Nanobody replacements against a DUF1259 domain-containing protein

The target is a DUF1259 domain-containing protein from Bacillota.

Target sequence: MTTICRGFLLESIKMNGTDIPPSMGVSQAINFQTEGQKAATTGDFVLTANKVNPVVRTLKEYGIAVTALRSHMLTETPRLFFMHFWAVDNPDKLAYGLRKALGLTNTIM

Starting nanobody, numbered sequentially rather than by an antibody scheme: QVQLQESGGGTVQPGGSLKLSCSAAPEYNFHFYSRGWFRQAPGQEREFVAGIDSFTGIPYYADSVKGRFTISRDNAMNAVYLQMNSVKAEDTAVYYCAAYFLLSLRFDASNASYWGQGTQVTVSS

Modelled complex:
Amino acid sequence: MTTICRGFLLESIKMNGTDIPPSMGVSQAINFQTEGQKAATTGDFVLTANKVNPVVRTLKEYGIAVTALRSHMLTETPRLFFMHFWAVDNPDKLAYGLRKALGLTNTIM
Amino acid sequence: QVQLQESGGGTVQPGGSLKLSCSAAPEYNFHFYSRGWFRQAPGQEREFVAGIDSFTGIPYYADSVKGRFTISRDNAMNAVYLQMNSVKAEDTAVYYCAAYFLLSLRFDASNASYWGQGTQVTVSS
């Protein structure tokens, strides 16, 4: 069973004074697939700088690997970072970890 | 395949009680999905009734049912229940179960991941 979930940042994001709407790829993206007694999950968190370390710590606590971290654009306000993740583990553990990590962000799902 | 199935609908007298169930087949693991109940009377929009957050267990109720209805869950049975007490004529509707992945802070019908087929509740003397 596969579930795709997107969450939208509540922060106002600007590129050179122009608003960047969430539809231009500034959203949390989570893919979650159950297979037997396990789930596989991958996706992106979109984070302001002060959220990067708390989210990393939470994902690591739940066995979710951070597989990439990059800046979104060279000029934007506030600065945004995309964090890629991956895990295969117990479905409840992964779902709880992702839910807790989302709770550290200013996101509406 | 139907992923959510409601049961327990029927006819009940005003002031009576009814218990609705929302279940899924064992191969669908829904106990980390938040679940909610919506209802729709003929000619009306589908409206929120009650929901339960899968991670906190906190229930939420529409003002129109608060104090009369109780939502609960049984993760072992992969089921969520709506206990309807002190029912009124205005509770007559088709009741739908909805499931939400990774929680909505609000149970908005537009954000549900899955829906059941619905079960009819009729309150009549």

All structures and outcomes here are computed predictions, not measurements, and real binding may differ.

Trial 1. Asn29Val, Phe32Met, Asp53Trp and Leu103Gln together give a far worse prediction than the reference, the best design so far, which here is the starting nanobody. In the reference, binder Phe32 in CDR1 lies against target Phe32, Pro91, Asp92 and Ala95, while the other three positions only graze the target. The variant cannot be placed reliably. Losing a well-seated ring may matter, but the four replacements cannot be separated.

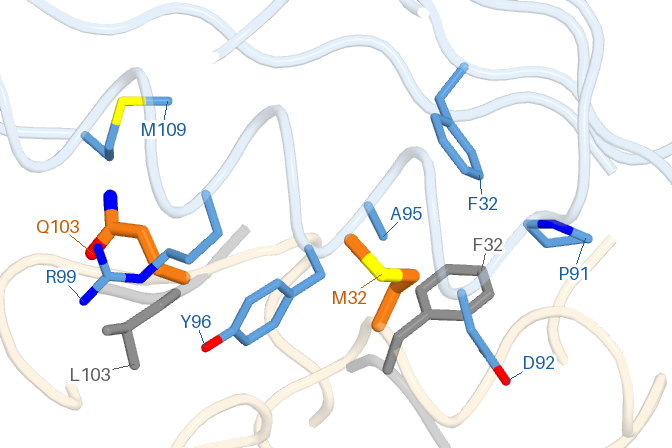
Phe32Met and Leu103Gln near target Phe32, Asp92, Ala95 and Arg99, with old side chains gray, new ones orange and target residues blue. Each close-up shows one of several predicted models, with close polar atoms joined by dashes; a bond that most other predictions lack is treated as absent in the text.

Trial 2. As a result of Phe32Asn, Phe55His, Leu103Tyr and Asn111Val, predicted affinity decreases. Two nonpolar rings become polar side chains, including Phe55 in CDR2, which covers target Ala95, Tyr96 and Arg99. Valine also lacks the amide with which Asn111 hydrogen bonds to the backbone of target Met109. Any of these could contribute, and the complex is too uncertain to show new contacts.

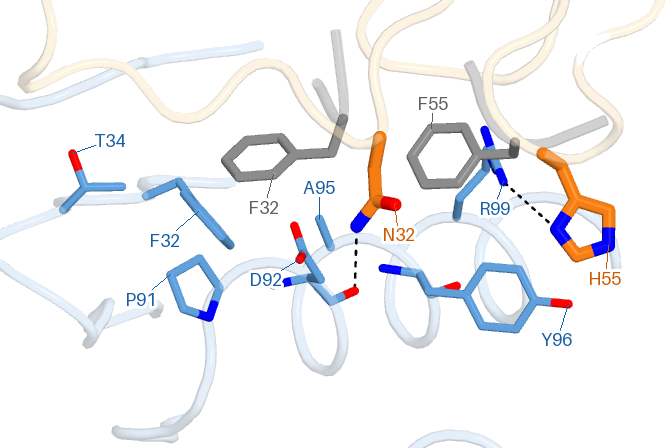
Phe32Asn and Phe55His beside target Phe32, Pro91, Ala95, Tyr96 and Arg99.

Trial 3. The Tyr33Val variant should, by prediction, bind far less tightly than the reference. Tyr33 in CDR1 hydrogen bonds to target Thr3 on a strand, and no dependable binding arrangement emerges without it. Valine has neither the hydroxyl nor the reach of tyrosine, so the cost may come from the bond, the ring or both.

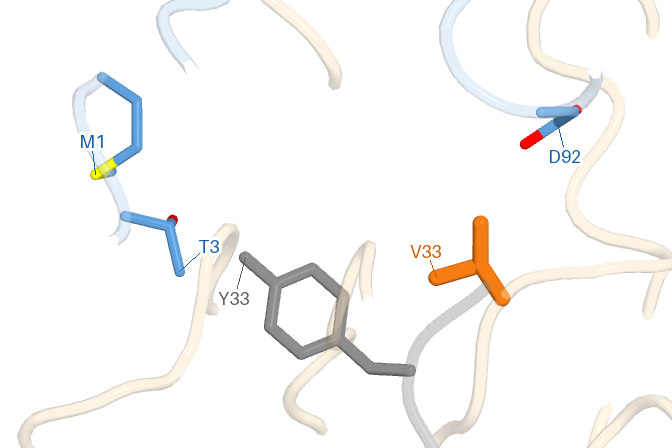
Tyr33Val with target Met1, Thr3 and Asp92.

Trial 4. The binder with Leu102Trp is predicted to underperform the reference by a wide margin. Binder Leu102 in CDR3 fills a largely nonpolar pocket between strand and helix, formed by target Ile30, Leu98, Arg99 and Leu102. The variant finds no convincing fit. Tryptophan is also hydrophobic, so its size and rigid shape are the likely problem.

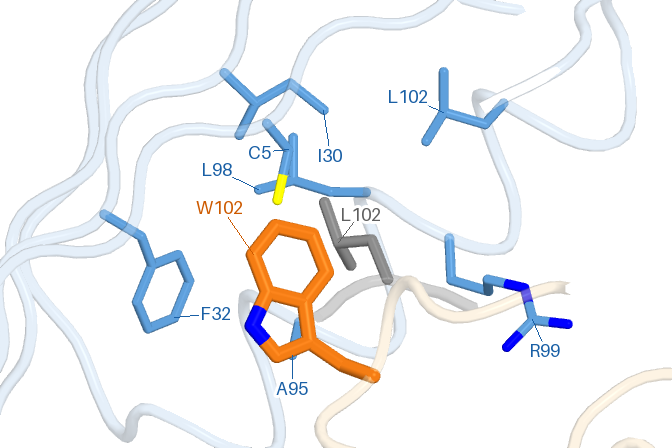
Leu102Trp among target Ile30, Leu98, Arg99 and Leu102.

Trial 5. Phe55Asp likely makes the nanobody a far looser binder than the reference in the prediction. The ring that covers target Ala95, Tyr96 and Arg99 is gone, and the binder's position becomes uncertain. An acid beside Arg99 looks reasonable, but aspartate may be too short to pair well with it or to replace the lost surface.

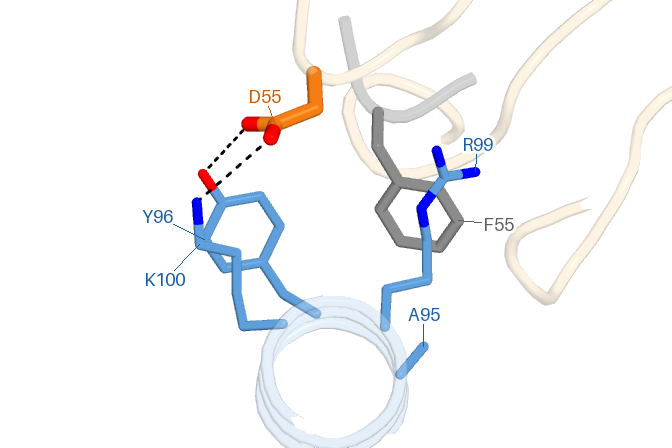
Phe55Asp beside target Ala95, Tyr96, Arg99 and Lys100.

Trial 6. For Asn111Arg, the predicted verdict is beneficial. Asn111 in CDR3 hydrogen bonds to the backbone of target Met109. Arginine keeps that bond, adds one to the backbone of target Arg6 and rests against Met109. Its length and several hydrogen bond donors probably let it span the two segments. This variant becomes the reference.

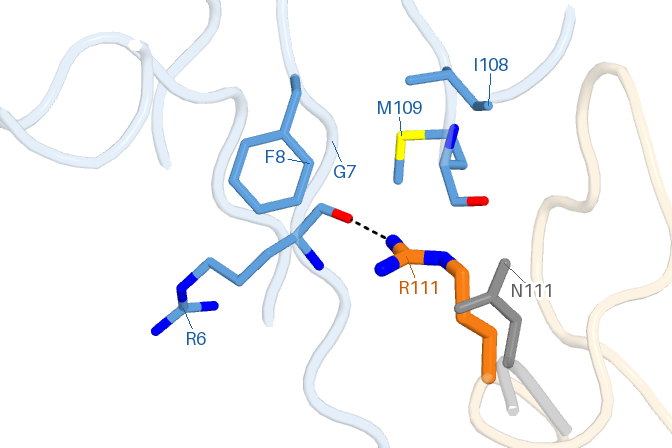
Asn111Arg with target Arg6, Ile108 and Met109.

Trial 7. His31Tyr, Phe55Asp and Tyr114His are predicted to be far worse than the reference. Before the change, His31 hydrogen bonds to target Asp92, Phe55 covers the helix, and Tyr114 leans on target Met1. The new contacts cannot be read with confidence. Phe55Asp is damaging alone in trial 5 and may be enough to explain this, so little is learned about the other two.

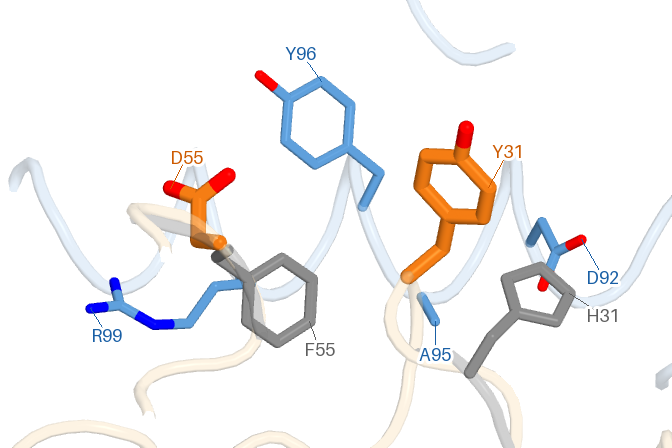
Phe55Asp and His31Tyr near target Asp92, Ala95, Tyr96 and Arg99.

Trial 8. With Tyr28Leu, Phe32Ile, Phe55Glu and Leu105Met, predicted affinity increases. Leu28 gives up the contact with target Met1, while Ile32 keeps the neighbors of the ring it replaces. Glu55 lies against target Tyr96 and forms a salt bridge with Arg99, suggesting that its extra methylene supplies reach that aspartate lacks. Met105 trades target Ile108 for Arg99 and Met109.

The interface also rearranges. Binder Asn29 gains a hydrogen bond to target Asp92, and the His31 backbone gains one to target Tyr96. Binder Leu102 moves out of its pocket toward Tyr96. No single replacement can take the credit, and all four pass into the new reference.

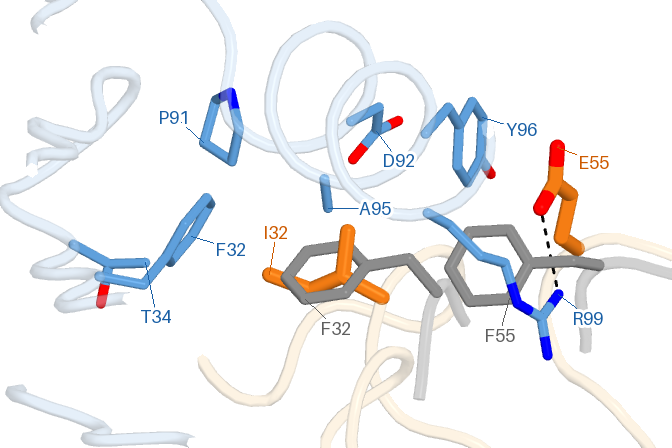
Phe32Ile and Phe55Glu beside target Phe32, Asp92, Ala95, Tyr96 and Arg99.

Trial 9. The variant with His31Arg and Leu102Ile should bind more tightly than the reference, according to the prediction. Arg31 keeps the histidine's contacts and adds a salt bridge with target Asp92. Ile102 stays against target Ala95, Tyr96 and Arg99 and gains a backbone hydrogen bond to Arg99, while binder Ile32 shifts from target Pro91 toward Tyr96. Either new polar interaction could account for the gain. Both replacements are carried forward.

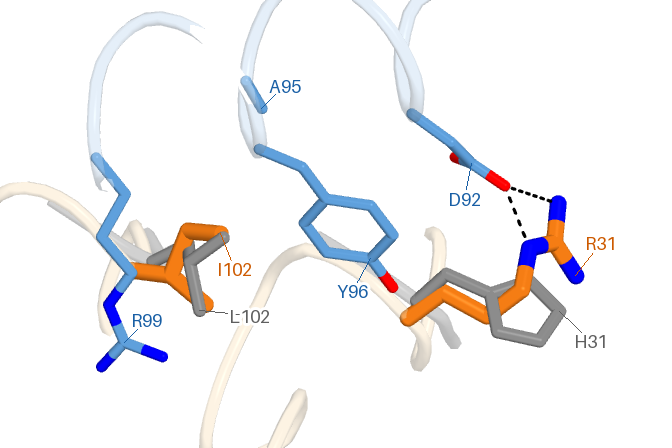
Leu102Ile and His31Arg with target Asp92, Ala95, Tyr96 and Arg99.

Trial 10. The binder with Asp53Thr and Ile102Leu is predicted to fall far short of the reference. By now Asp53 in CDR2 forms a salt bridge with target Arg99, which neutral threonine cannot do, and Ile102 bonds to the same arginine. The variant has no trustworthy placement. Since earlier references accommodate leucine at 102, the lost charge is the stronger suspect, though it is not tested alone.

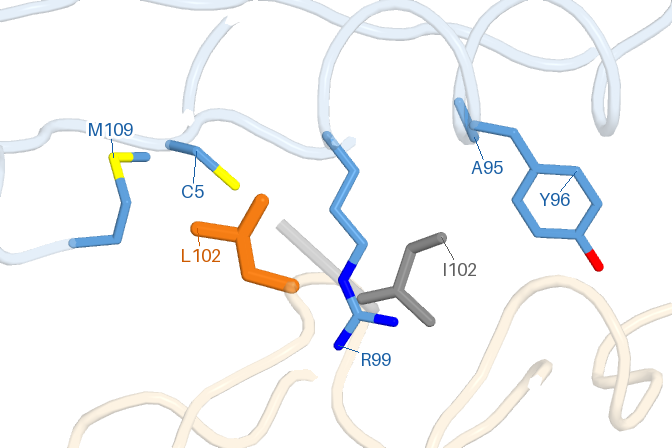
Ile102Leu near target Ala95, Tyr96 and Arg99.

Trial 11. Phe101Val, Ile102Arg and Leu103Phe likely make a far looser binder than the reference, as modelled. These positions form the nonpolar center of CDR3. Phe101 covers target Thr3, Cys5, Phe32 and Ala95, and Leu103 now occupies the pocket that binder Leu102 held at the start. The complex is left unresolved. Shrinking the ring, placing a positive charge beside target Arg99 and crowding the pocket are all plausible causes.

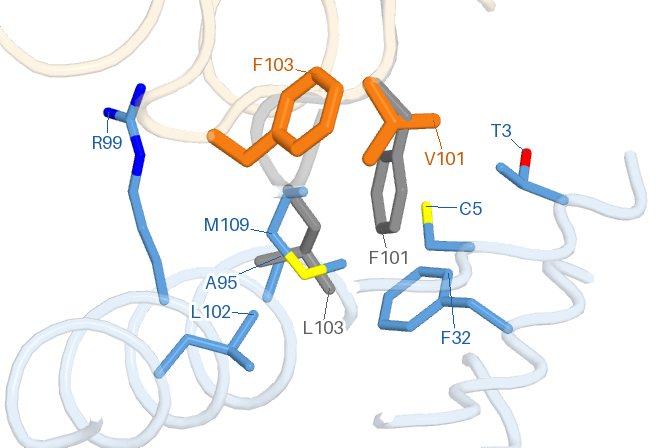
Phe101Val and Leu103Phe among target Thr3, Cys5, Phe32, Ala95 and Leu102.

Trial 12. For Ile102Ala, Leu103Trp and Tyr114Arg, the predicted verdict is strongly detrimental. Alanine removes most of the side chain lying along the target helix, tryptophan adds bulk at the pocket, and arginine replaces the ring beside target Met1. No reliable complex results. The echo of trial 4 suggests that the pocket excludes large rings, although the other replacements may contribute.

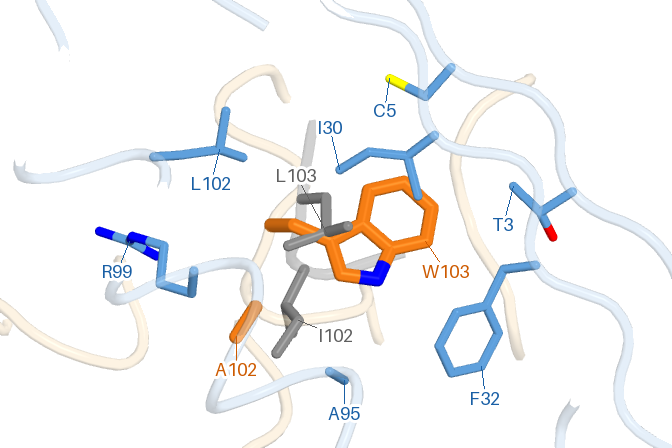
Leu103Trp and Ile102Ala near target Ile30, Ala95, Arg99 and Leu102.

Trial 13. Asn29Val, Arg31Tyr, Arg111Phe and Ser113His give a far worse prediction than the reference. Val29 loses the hydrogen bond to target Asp92, and Tyr31 only brushes Asp92 and Tyr96, without the salt bridge or backbone bond. Phe111 lets go of target Arg6 and Met109, while His113 gains just a faint contact with Thr3. Binder Ile32 slips from target Tyr96 back to Pro91, and Phe101 leaves target Ala95. The combined loss of polar anchors probably explains the drop.

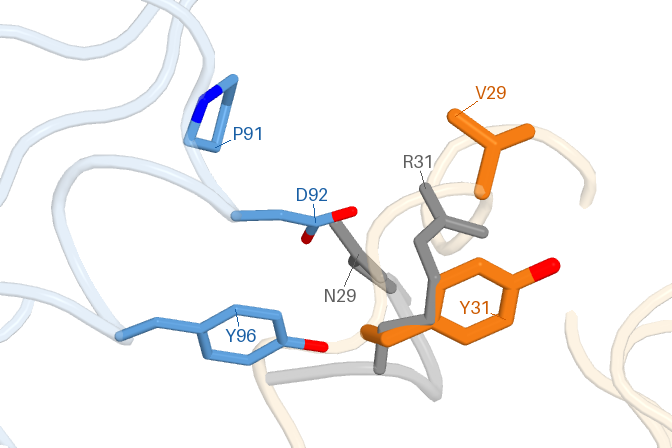
Arg31Tyr and Asn29Val beside target Pro91, Asp92 and Tyr96.

Trial 14. As a result of Tyr114Ile, predicted affinity holds about level. Both side chains rest against target Met1, so this CDR3 position appears not to need a ring or a hydroxyl. The reference keeps tyrosine.

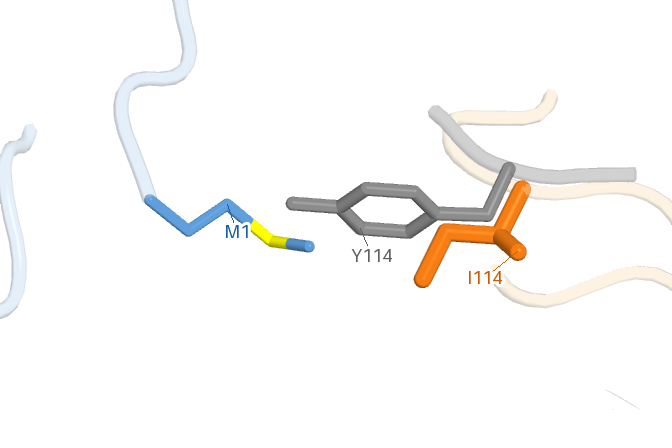
Tyr114Ile next to target Met1.

Trial 15. The variant with Asp53Glu, Leu103Ile, Ser104Asp and Arg111Lys is expected to bind far less tightly than the reference. Three replacements look conservative, yet they alter the reach of the salt bridge to target Arg99, the branching in the pocket and the donor to the target Arg6 backbone. Asp104 also brings a charge near nonpolar target Cys5 and Met109, which serine only skims. With no credible fit to inspect, the cause remains open.

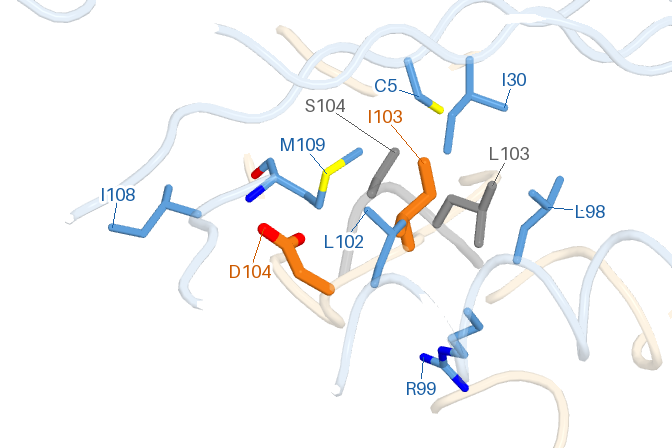
Leu103Ile and Ser104Asp near target Cys5, Ile30, Leu98, Leu102 and Met109.

Trial 16. The binder with Glu27Phe, Ser104Trp and Tyr114Val is predicted to outbind the reference. Phe27 in CDR1 turns a glancing contact with target Met1 into a full one, as Val114 largely withdraws from it. Trp104 covers target Cys5 and Met109. The hydrogen bonds from binder Tyr33 to target Thr3 and from Arg111 to target Arg6 disappear, so the added nonpolar contact presumably outweighs them. All three replacements are kept, with their separate contributions unknown.

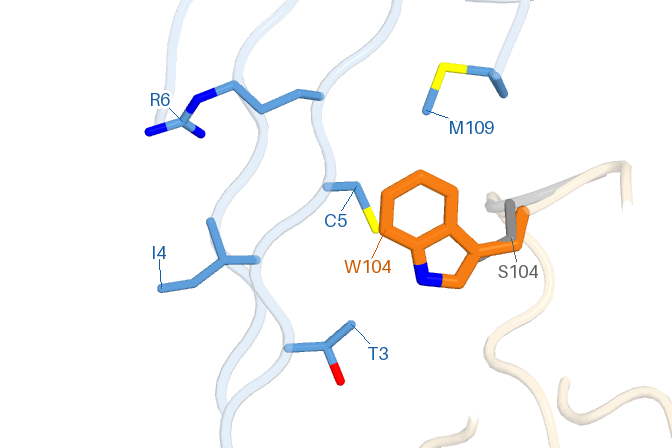
Ser104Trp with target Thr3, Cys5, Arg6 and Met109.

The design from trial 16 is the best overall. It is predicted to bind far better than the starting nanobody, with a confidently modelled interface.

Final sequence: QVQLQESGGGTVQPGGSLKLSCSAAPFLNFRIYSRGWFRQAPGQEREFVAGIDSETGIPYYADSVKGRFTISRDNAMNAVYLQMNSVKAEDTAVYYCAAYFILWMRFDASRASVWGQGTQVTVSS

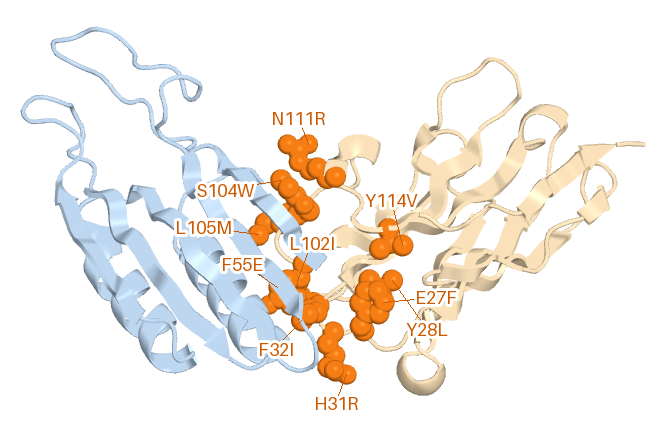
The whole final complex, with the target pale blue, the binder pale orange and side chains that differ from the start as orange spheres.

The predictions favor a binder that fits nonpolar side chains between the target's strands and helix and pairs with the helix's charges. Binder Phe101 covers target Thr3, Phe32 and Ala95, isoleucines at 32 and 102 lie along the helix, and Leu103 fills the pocket at target Ile30, Leu98 and Leu102. Target Asp92 is met by binder Arg31 and Asn29, and target Arg99 by Asp53 and Glu55. Much of this support comes from grouped replacements, so it is firmer for the combination than for any one residue.

At the edges, the favored design uses aromatic side chains, with binder Phe27 and Tyr33 on target Met1 and Trp104 on target Cys5 and Met109. Met105 adds contact with target Arg99 and Met109. Arginine at 111 helps when introduced, although in the final complex it is binder Arg106 that bonds to the target Met109 backbone. Position 114 tolerates a smaller nonpolar residue. The predictions argue against large rings in the leucine pocket, valine at 33, aspartate at 55, and stripping away the polar partners of target Asp92 and Arg99.